# Mutating a minibinder against a Bacillaceae competence protein

The target is a competence protein from Bacillaceae, possibly a single domain of it: MGVVVNSPIYVITPQTKAILQKNSAYYRSRVLEIGRERSSIYRPEHILNHNCTINGATLSGRRAAVKHILKACSKLPIPVIPCKDVYMLPTASIKSRDCVWLSYYHVHYYEQRDNKTYVAFRDGSGLYVNASENAVDMQFKKASQVIAQMKRPTFQNVIG

The starting minibinder, our first baseline: MTKLERFRQNAGDIGDAVHDALLAAGFTNLDLTLNNLPRAVIAEIRAEKDGETYLIVVRIDQQ

Predicted complex (target, then binder):
């Protein structure tokens, strides 16, 4: 049998709301879209790097640019497809099993509920993240700063 | 957690259970997608065995 069979790496779109880790024997990621959820054999960071790369720069390169904007911060938001307003922000350390990647413009609000934070998406769905409201708020503020800087008309936009 | 959120979580668990049964039965190249409807979840599992490709569809209705 000469059939090449593979699972393509998930392609992030403007419909992507979140990427979570999935602890299963077969899958490594759970991806939430508007009206749908997908399972992937690739880890969230692998999905992010692939999507960053096909959109013009590796994850590492985007982290370097974001570090410059934010000045030596950790848990960096990633502009994956900035021309389509796709920015992904982590809710915890990327090595944490509790880390959730949220798509910035899909988030409507977030609020503390018991020992977790409920993140409400604009489509009326939501999820619980294992992080405090203050931690999520800090990540959202970091993402807001990156977006604001990237959307300003600057000298570099002219020469780039 | 809302009633709808709990339903969708449980539907996802059903999808995972069917997926794992297919894997145990020797199917390969599995791909699980959950499609959310207002009062239902459609679990779609693409799978292969013996050079044949299958689409297994499980409709889970909220009662």
């Amino acid at each position: 049998m000469g059939v090449v069979v593979n699972s393509p790496i998930y392609v992030i779109t403007p419909q992507t709301k979140a990427i979570l880790q999935k602890n299963s024997a077969y899958y490594r990621s759970r991806v939430l879209e508007i009206g749908r959820e997908r399972s992937s054999i690739y880890r969230p960071e692998h999905i992010l790097n692939h999507n960053c790369t096909i959109n013009g720069a590796t994850l590492s390169g985007r982290r370097a640019a974001v570090k410059h904007i934010l000045k030596a911060c950790s848990k960096l938001p990633i502009p994956v497809i900035p021309c389509k307003d796709v920015y992904m922000l982590p809710t915890a350390s990327i090595k944490s099993r509790d880390c959730v990647w949220l798509s910035y413009y899909h988030v409507h609000y977030y609020e503390q509920r018991d020992n977790k934070t409920y993140v409400a998406f604009r489509d009326g769905s939501g999820l619980y993240v294992n992080a405090s409201e203050n931690a999520v708020d800090m990540q959202f503020k970091k993402a807001s700063q990156v977006i604001a800087q990237m959307k300003r008309p600057t000298f570099q936009n002219v020469i780039g | 957690m809302t009633k709808l959120e709990r339903f969708r979580q449980n539907a996802g668990d059903i999808g995972d259970a069917v997926h794992d049964a297919l894997l145990a039965a020797g199917f390969t190249n599995l791909d699980l997608t959950l499609n959310n409807l207002p009062r239902a979840v459609i679990a779609e599992i693409r799978a292969e065995k013996d050079g044949e490709t299958y689409l297994i569809v499980v409709r889970i209705d909220q009662q």

Every structure and outcome here is predicted, and none comes from a measurement.

1. Problem: Does N29D+N36E make this binder stickier to the target? Solution: No, it is predicted to be about equally sticky, so the baseline stays. Binder loop residue 29 still rests against target V5, and residue 36, on the binder's first strand, keeps its backbone hydrogen bond with target G35. Neither contact seems to need an amide side chain.

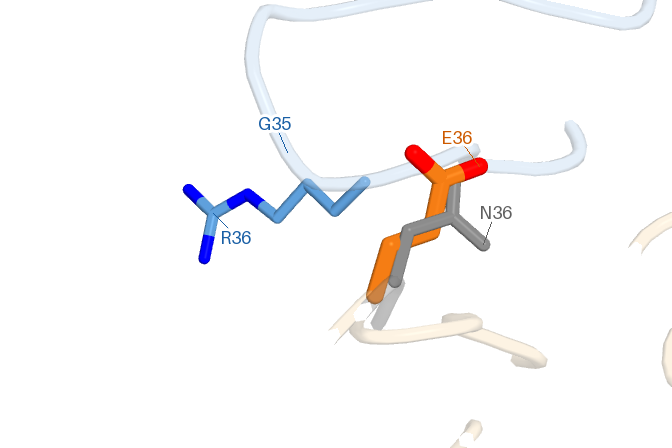
N36E beside target G35 and R36, with the old side chain gray, the new one orange and target residues blue. Here and below, any dashes link polar atoms that lie close in one sampled model; the text counts only contacts that most of the models share.

2. Problem: If L34W were made, would binding suffer? Solution: Yes, predicted binding would suffer badly. On the binder's first strand, L34 pairs backbones with target E37 and packs against it. With tryptophan, no reliable bound arrangement emerges, perhaps because the large ring cannot fit while the strands stay paired.

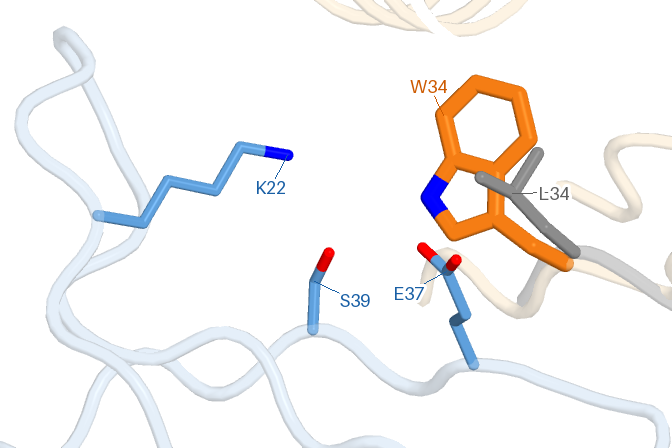
L34W with target K22, E37 and S39.

3. Problem: Briefly, what does D31T+A40E do to binding? Solution: It severely impairs predicted binding, leaving the binder's placement uncertain. In the baseline, binder D31 only grazes target Y27 and S39, and A40, on the binder's second strand, has no consistent target contact. These contacts do not explain the loss.

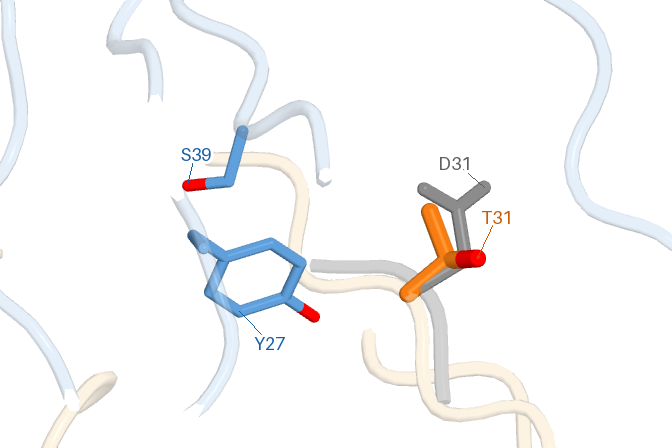
D31T overlaid on the baseline's pose, near target Y27 and S39.

4. Problem: Would L34H+N36F give a stronger or weaker binder? Solution: Stronger, by prediction, and this becomes the baseline. Both strand positions keep their backbone hydrogen bonds. Binder H34 gives up leucine's packing against target E37, while F36 reaches beyond target G35 to R36 and E37. The ring's broader coverage may be the gain, though the mutations are not tested separately.

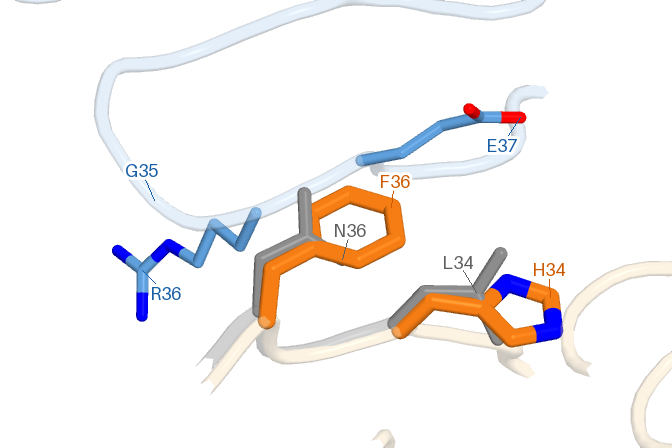
L34H+N36F along target G35, R36 and E37.

5. Problem: Is N29M+T33Y likely to make the binder stickier? Solution: No, it is predicted to be far less sticky, with no dependable docking. Beforehand, binder N29 only brushes the target, while strand residue T33 lies against target R36. Tyrosine may crowd the paired strands, but methionine could contribute too.

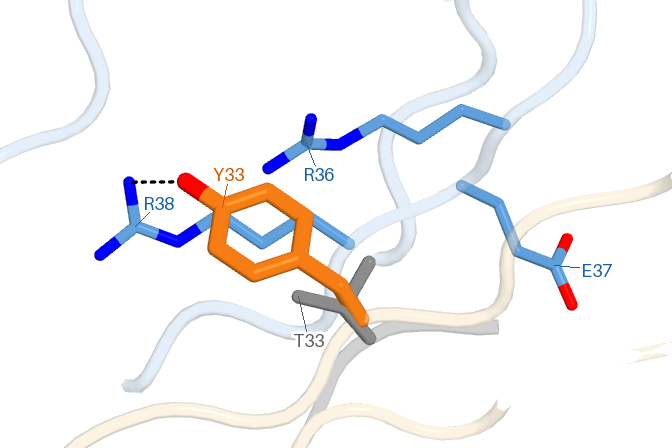
T33Y opposite target R36, E37 and R38.

6. Problem: Does N29R+L32A make the binder stickier? Solution: No, it is computed to be much less sticky and has no clear bound position. Binder L32 normally nestles against target Y27 and makes backbone hydrogen bonds to target Y27 and S39. Alanine plausibly removes the hydrophobic support for those bonds, although the loop's new arginine may also matter.

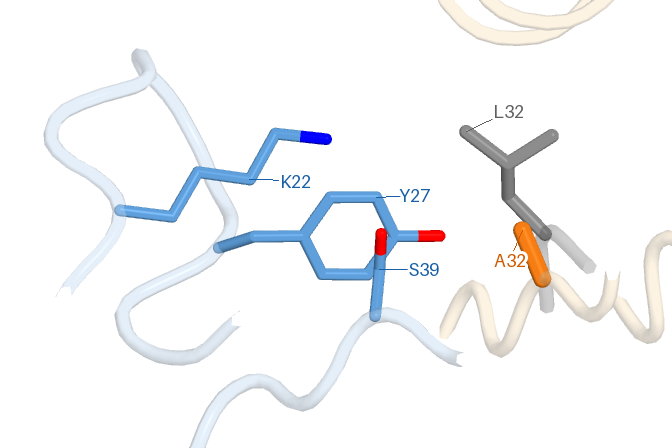
L32A among target K22, Y27 and S39.

7. Problem: If L23H were made, would binding suffer? Solution: No, predicted binding would actually improve, and H23 joins the baseline. This position on the binder's first helix leans on target Y26 before and after. Histidine's polar ring may suit the tyrosine, but no new contact accounts for the gain.

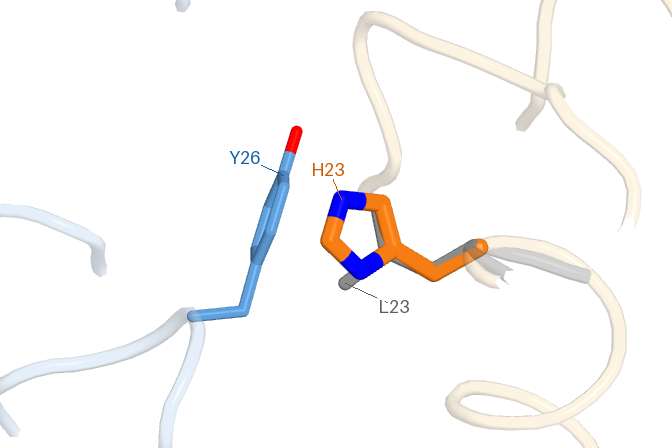
L23H next to target Y26.

8. Problem: In brief, how does H19F+F36Y affect binding? Solution: It greatly impairs predicted binding, and no convincing complex forms. Binder helix residue H19 touches target Y26 and Y27 and hydrogen-bonds to the latter, which phenylalanine's side chain cannot do. Tyrosine retains the ring that covers target G35 through E37, so position 19 is the likelier cause.

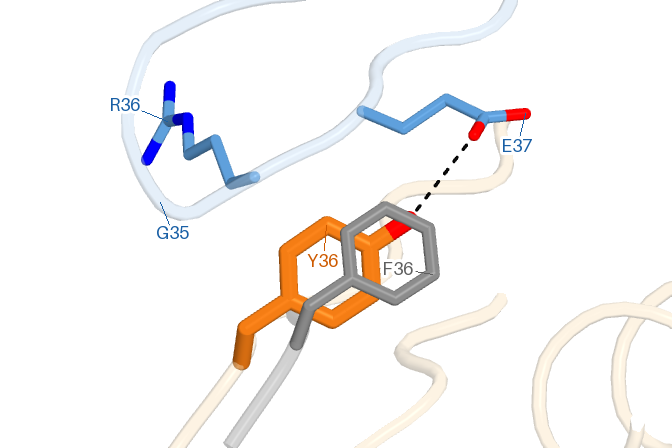
F36Y alongside target G35, R36 and E37.

9. Problem: With H19N+H34L, would you call the binder stronger or weaker? Solution: Much stronger in the prediction, and both mutations enter the baseline. Binder N19 keeps the hydrogen bond and packing with target Y27 but lets go of target Y26. The restored L34 again packs against target E37. A smaller polar group may fit better beside the tyrosines, though either mutation could be helping.

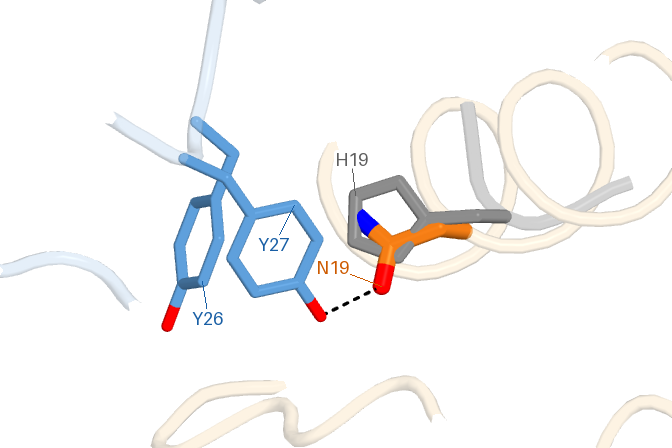
H19N beside target Y26 and Y27.

10. Problem: Is D16Q+F36W likely to make the binder stickier? Solution: No, it is expected to be less sticky. Binder helix residue D16 forms a salt bridge with target K22, which neutral glutamine reduces to a hydrogen bond. Binder W36 covers the same residues as phenylalanine, so the missing charge is the more apparent cost.

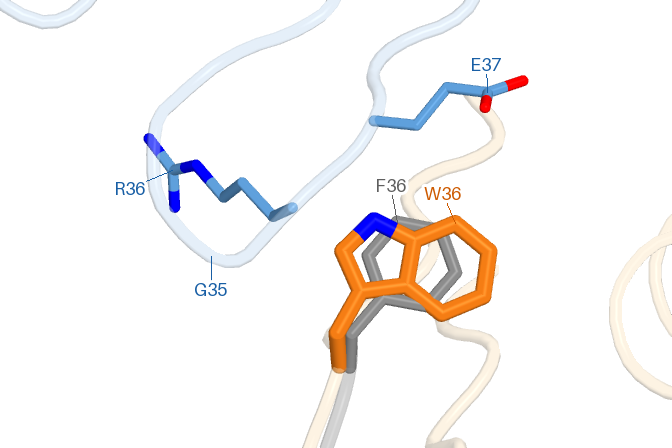
F36W with target G35, R36 and E37.

11. Problem: Does L30Q+F36L make the binder stickier? Solution: No, the modelled variant is far less sticky. Binder loop residue L30 packs against target Y26 and makes a backbone hydrogen bond to it, whereas glutamine merely skims target Y27. Binder L32 also loses its bond to that tyrosine, and L36 falls short of target E37. Both the loop and the strand appear to loosen.

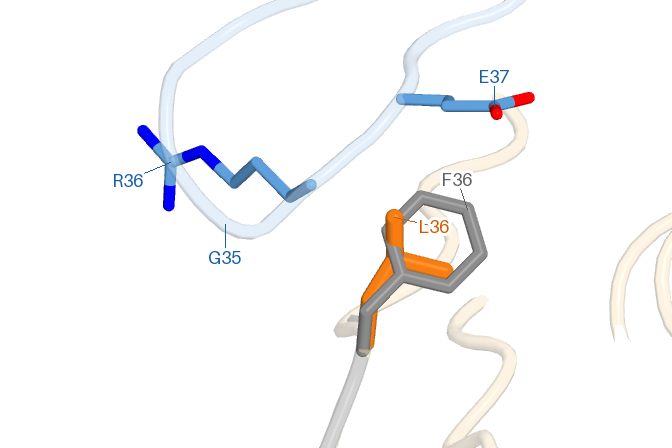
F36L near target G35, R36 and E37.

12. Problem: If H23L+N29H were made, would binding suffer? Solution: No, predicted binding would hold steady, and the baseline stays. Binder L23 still meets target Y26, and H29 makes only glancing contacts with target residues 4 to 7 and Y26. Undoing the helpful L23H shows no clear cost here, which the contacts leave unexplained.

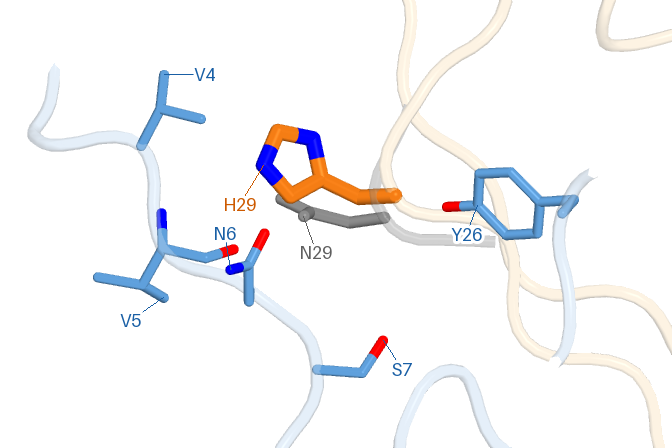
N29H near target V4, V5, N6, S7 and Y26.

13. Problem: Briefly, what does T2S+N19H mean for binding? Solution: It sharply impairs predicted binding. Binder residue 2 has no lasting target contact in either form. H19 regains target Y26 while still bonding to Y27, and binder N35 picks up target R36. Despite these added contacts the variant falls behind, suggesting that asparagine at 19 supplies much of variant 9's gain.

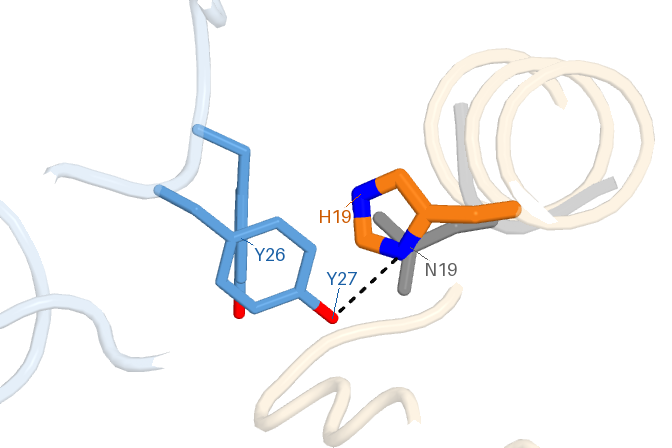
N19H with target Y26 and Y27.

14. Problem: Would L30I+L32F give a stronger or weaker binder? Solution: Far weaker, by prediction. Binder I30 leaves target Y26 for S7. F32 packs against target Y27 and S39 and stays paired with S39, but loses the backbone bond to Y27. Binder D20 and N29 find new contacts with the target tyrosines, yet these apparently cannot replace the arrangement around the two leucines.

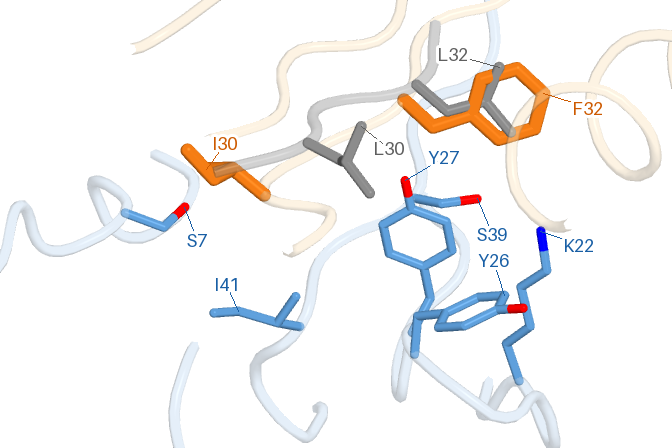
L30I+L32F among target S7, K22, Y26, Y27, S39 and I41.

15. Problem: Is D16F+F36S likely to make the binder stickier? Solution: No, it is predicted to be less sticky. Binder F16 trades the salt bridge for packing against target K22 and Y27, while S36 retains only its backbone bond with target G35. Losing the charge pair, the ring at 36 or both seems to outweigh an extra hydrogen bond from binder L32 to target S39.

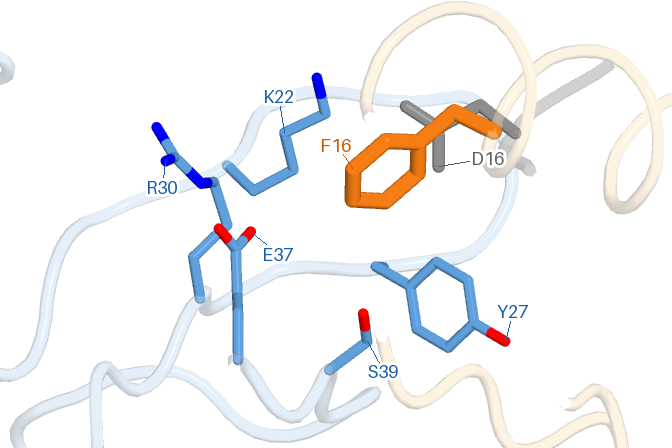
D16F with target K22, Y27, R30, E37 and S39.

16. Problem: Does H23L+F36Y make the binder stickier? Solution: No, it is computed to be about equally sticky, and the baseline is kept. Binder L23 stays against target Y26, while Y36 preserves the ring's packing and adds a hydrogen bond to target E37. Tyrosine's acceptability here points further toward H19F as the trouble in variant 8.

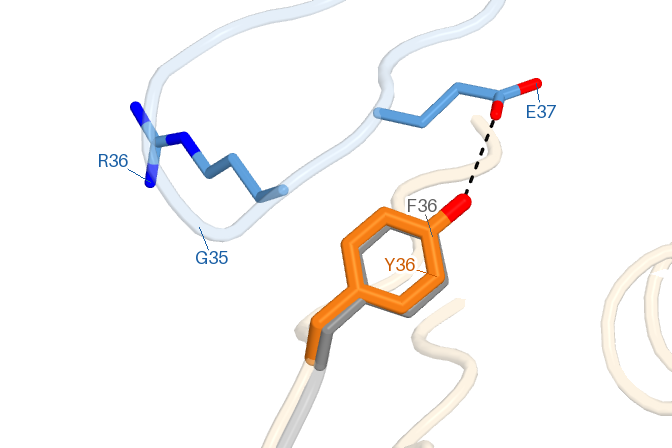
F36Y beside target G35, R36 and E37.

17. Problem: If D16N+L34T were made, would binding suffer? Solution: Yes, predicted binding would suffer. Binder N16 is close to aspartate in shape but offers target K22 only a hydrogen bond. Binder T34 remains backbone-paired with target E37 without packing against it. Either loss could explain the decline.

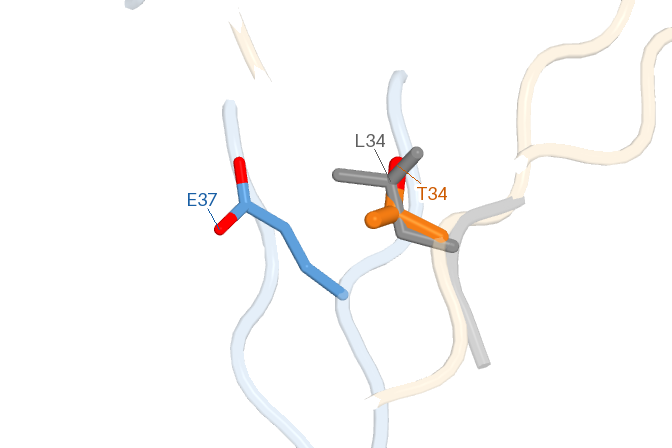
L34T opposite target E37.

18. Problem: In short, how does L30P affect binding? Solution: It heavily impairs predicted binding. Binder P30 shifts to target S7, giving up both packing and the backbone bond with target Y26, and binder L32 loses its bond to target Y27. Proline is rigid and lacks a backbone NH, so it probably reshapes the loop. New hydrogen bonds from binder H23 and N29 to the tyrosines do not compensate.

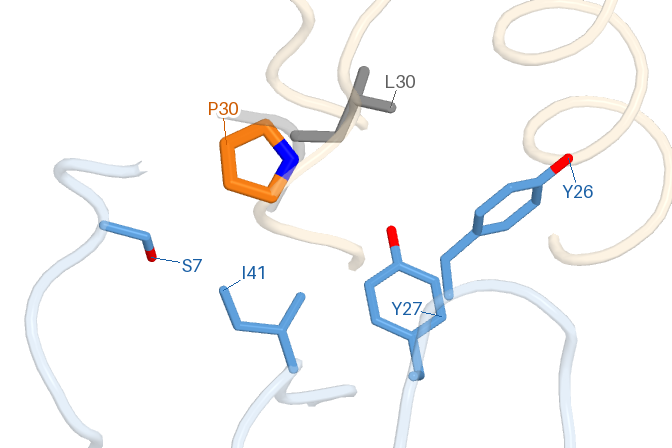
L30P among target S7, Y26, Y27 and I41.

The best design overall is variant 9, which differs from the start by H19N+L23H+N36F. Its interface is modelled with confidence, and it is predicted to bind far better than the starting minibinder.

Its sequence: MTKLERFRQNAGDIGDAVNDALHAAGFTNLDLTLNFLPRAVIAEIRAEKDGETYLIVVRIDQQ

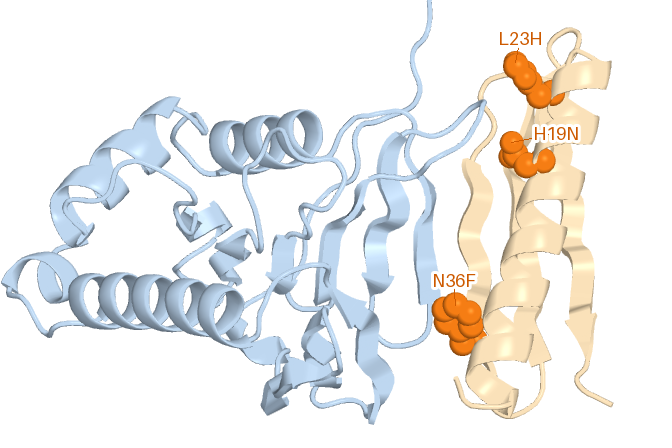
The whole final complex, with the target pale blue, the binder pale orange and the side chains changed from the start as orange spheres.

What does this target want from a binder? The predictions favor a strand whose backbone at positions 32, 34 and 36 pairs with target S39, E37 and G35. Leucine suits 32 and 34, with histidine also workable at 34. At 36 they favor phenylalanine or tyrosine lying across target G35, R36 and E37. Variants with serine, leucine or tryptophan there fare worse, though each carries a second mutation.

Around target Y26 and Y27, the predictions favor leucine at binder position 30 and a small hydrogen-bonding asparagine at 19. Histidine at 23 helps on its own, but leucine keeps pace in other combinations. Binder position 16 appears to want a negative charge facing target K22, since every variant lacking that aspartate declines. Position 29 looks more permissive.

The clearest things to avoid, according to the predictions, are proline at binder position 30 and tryptophan at 34. Paired mutations also argue against rings at 19 or 33 and against replacing L30 or L32, even with another hydrophobic residue.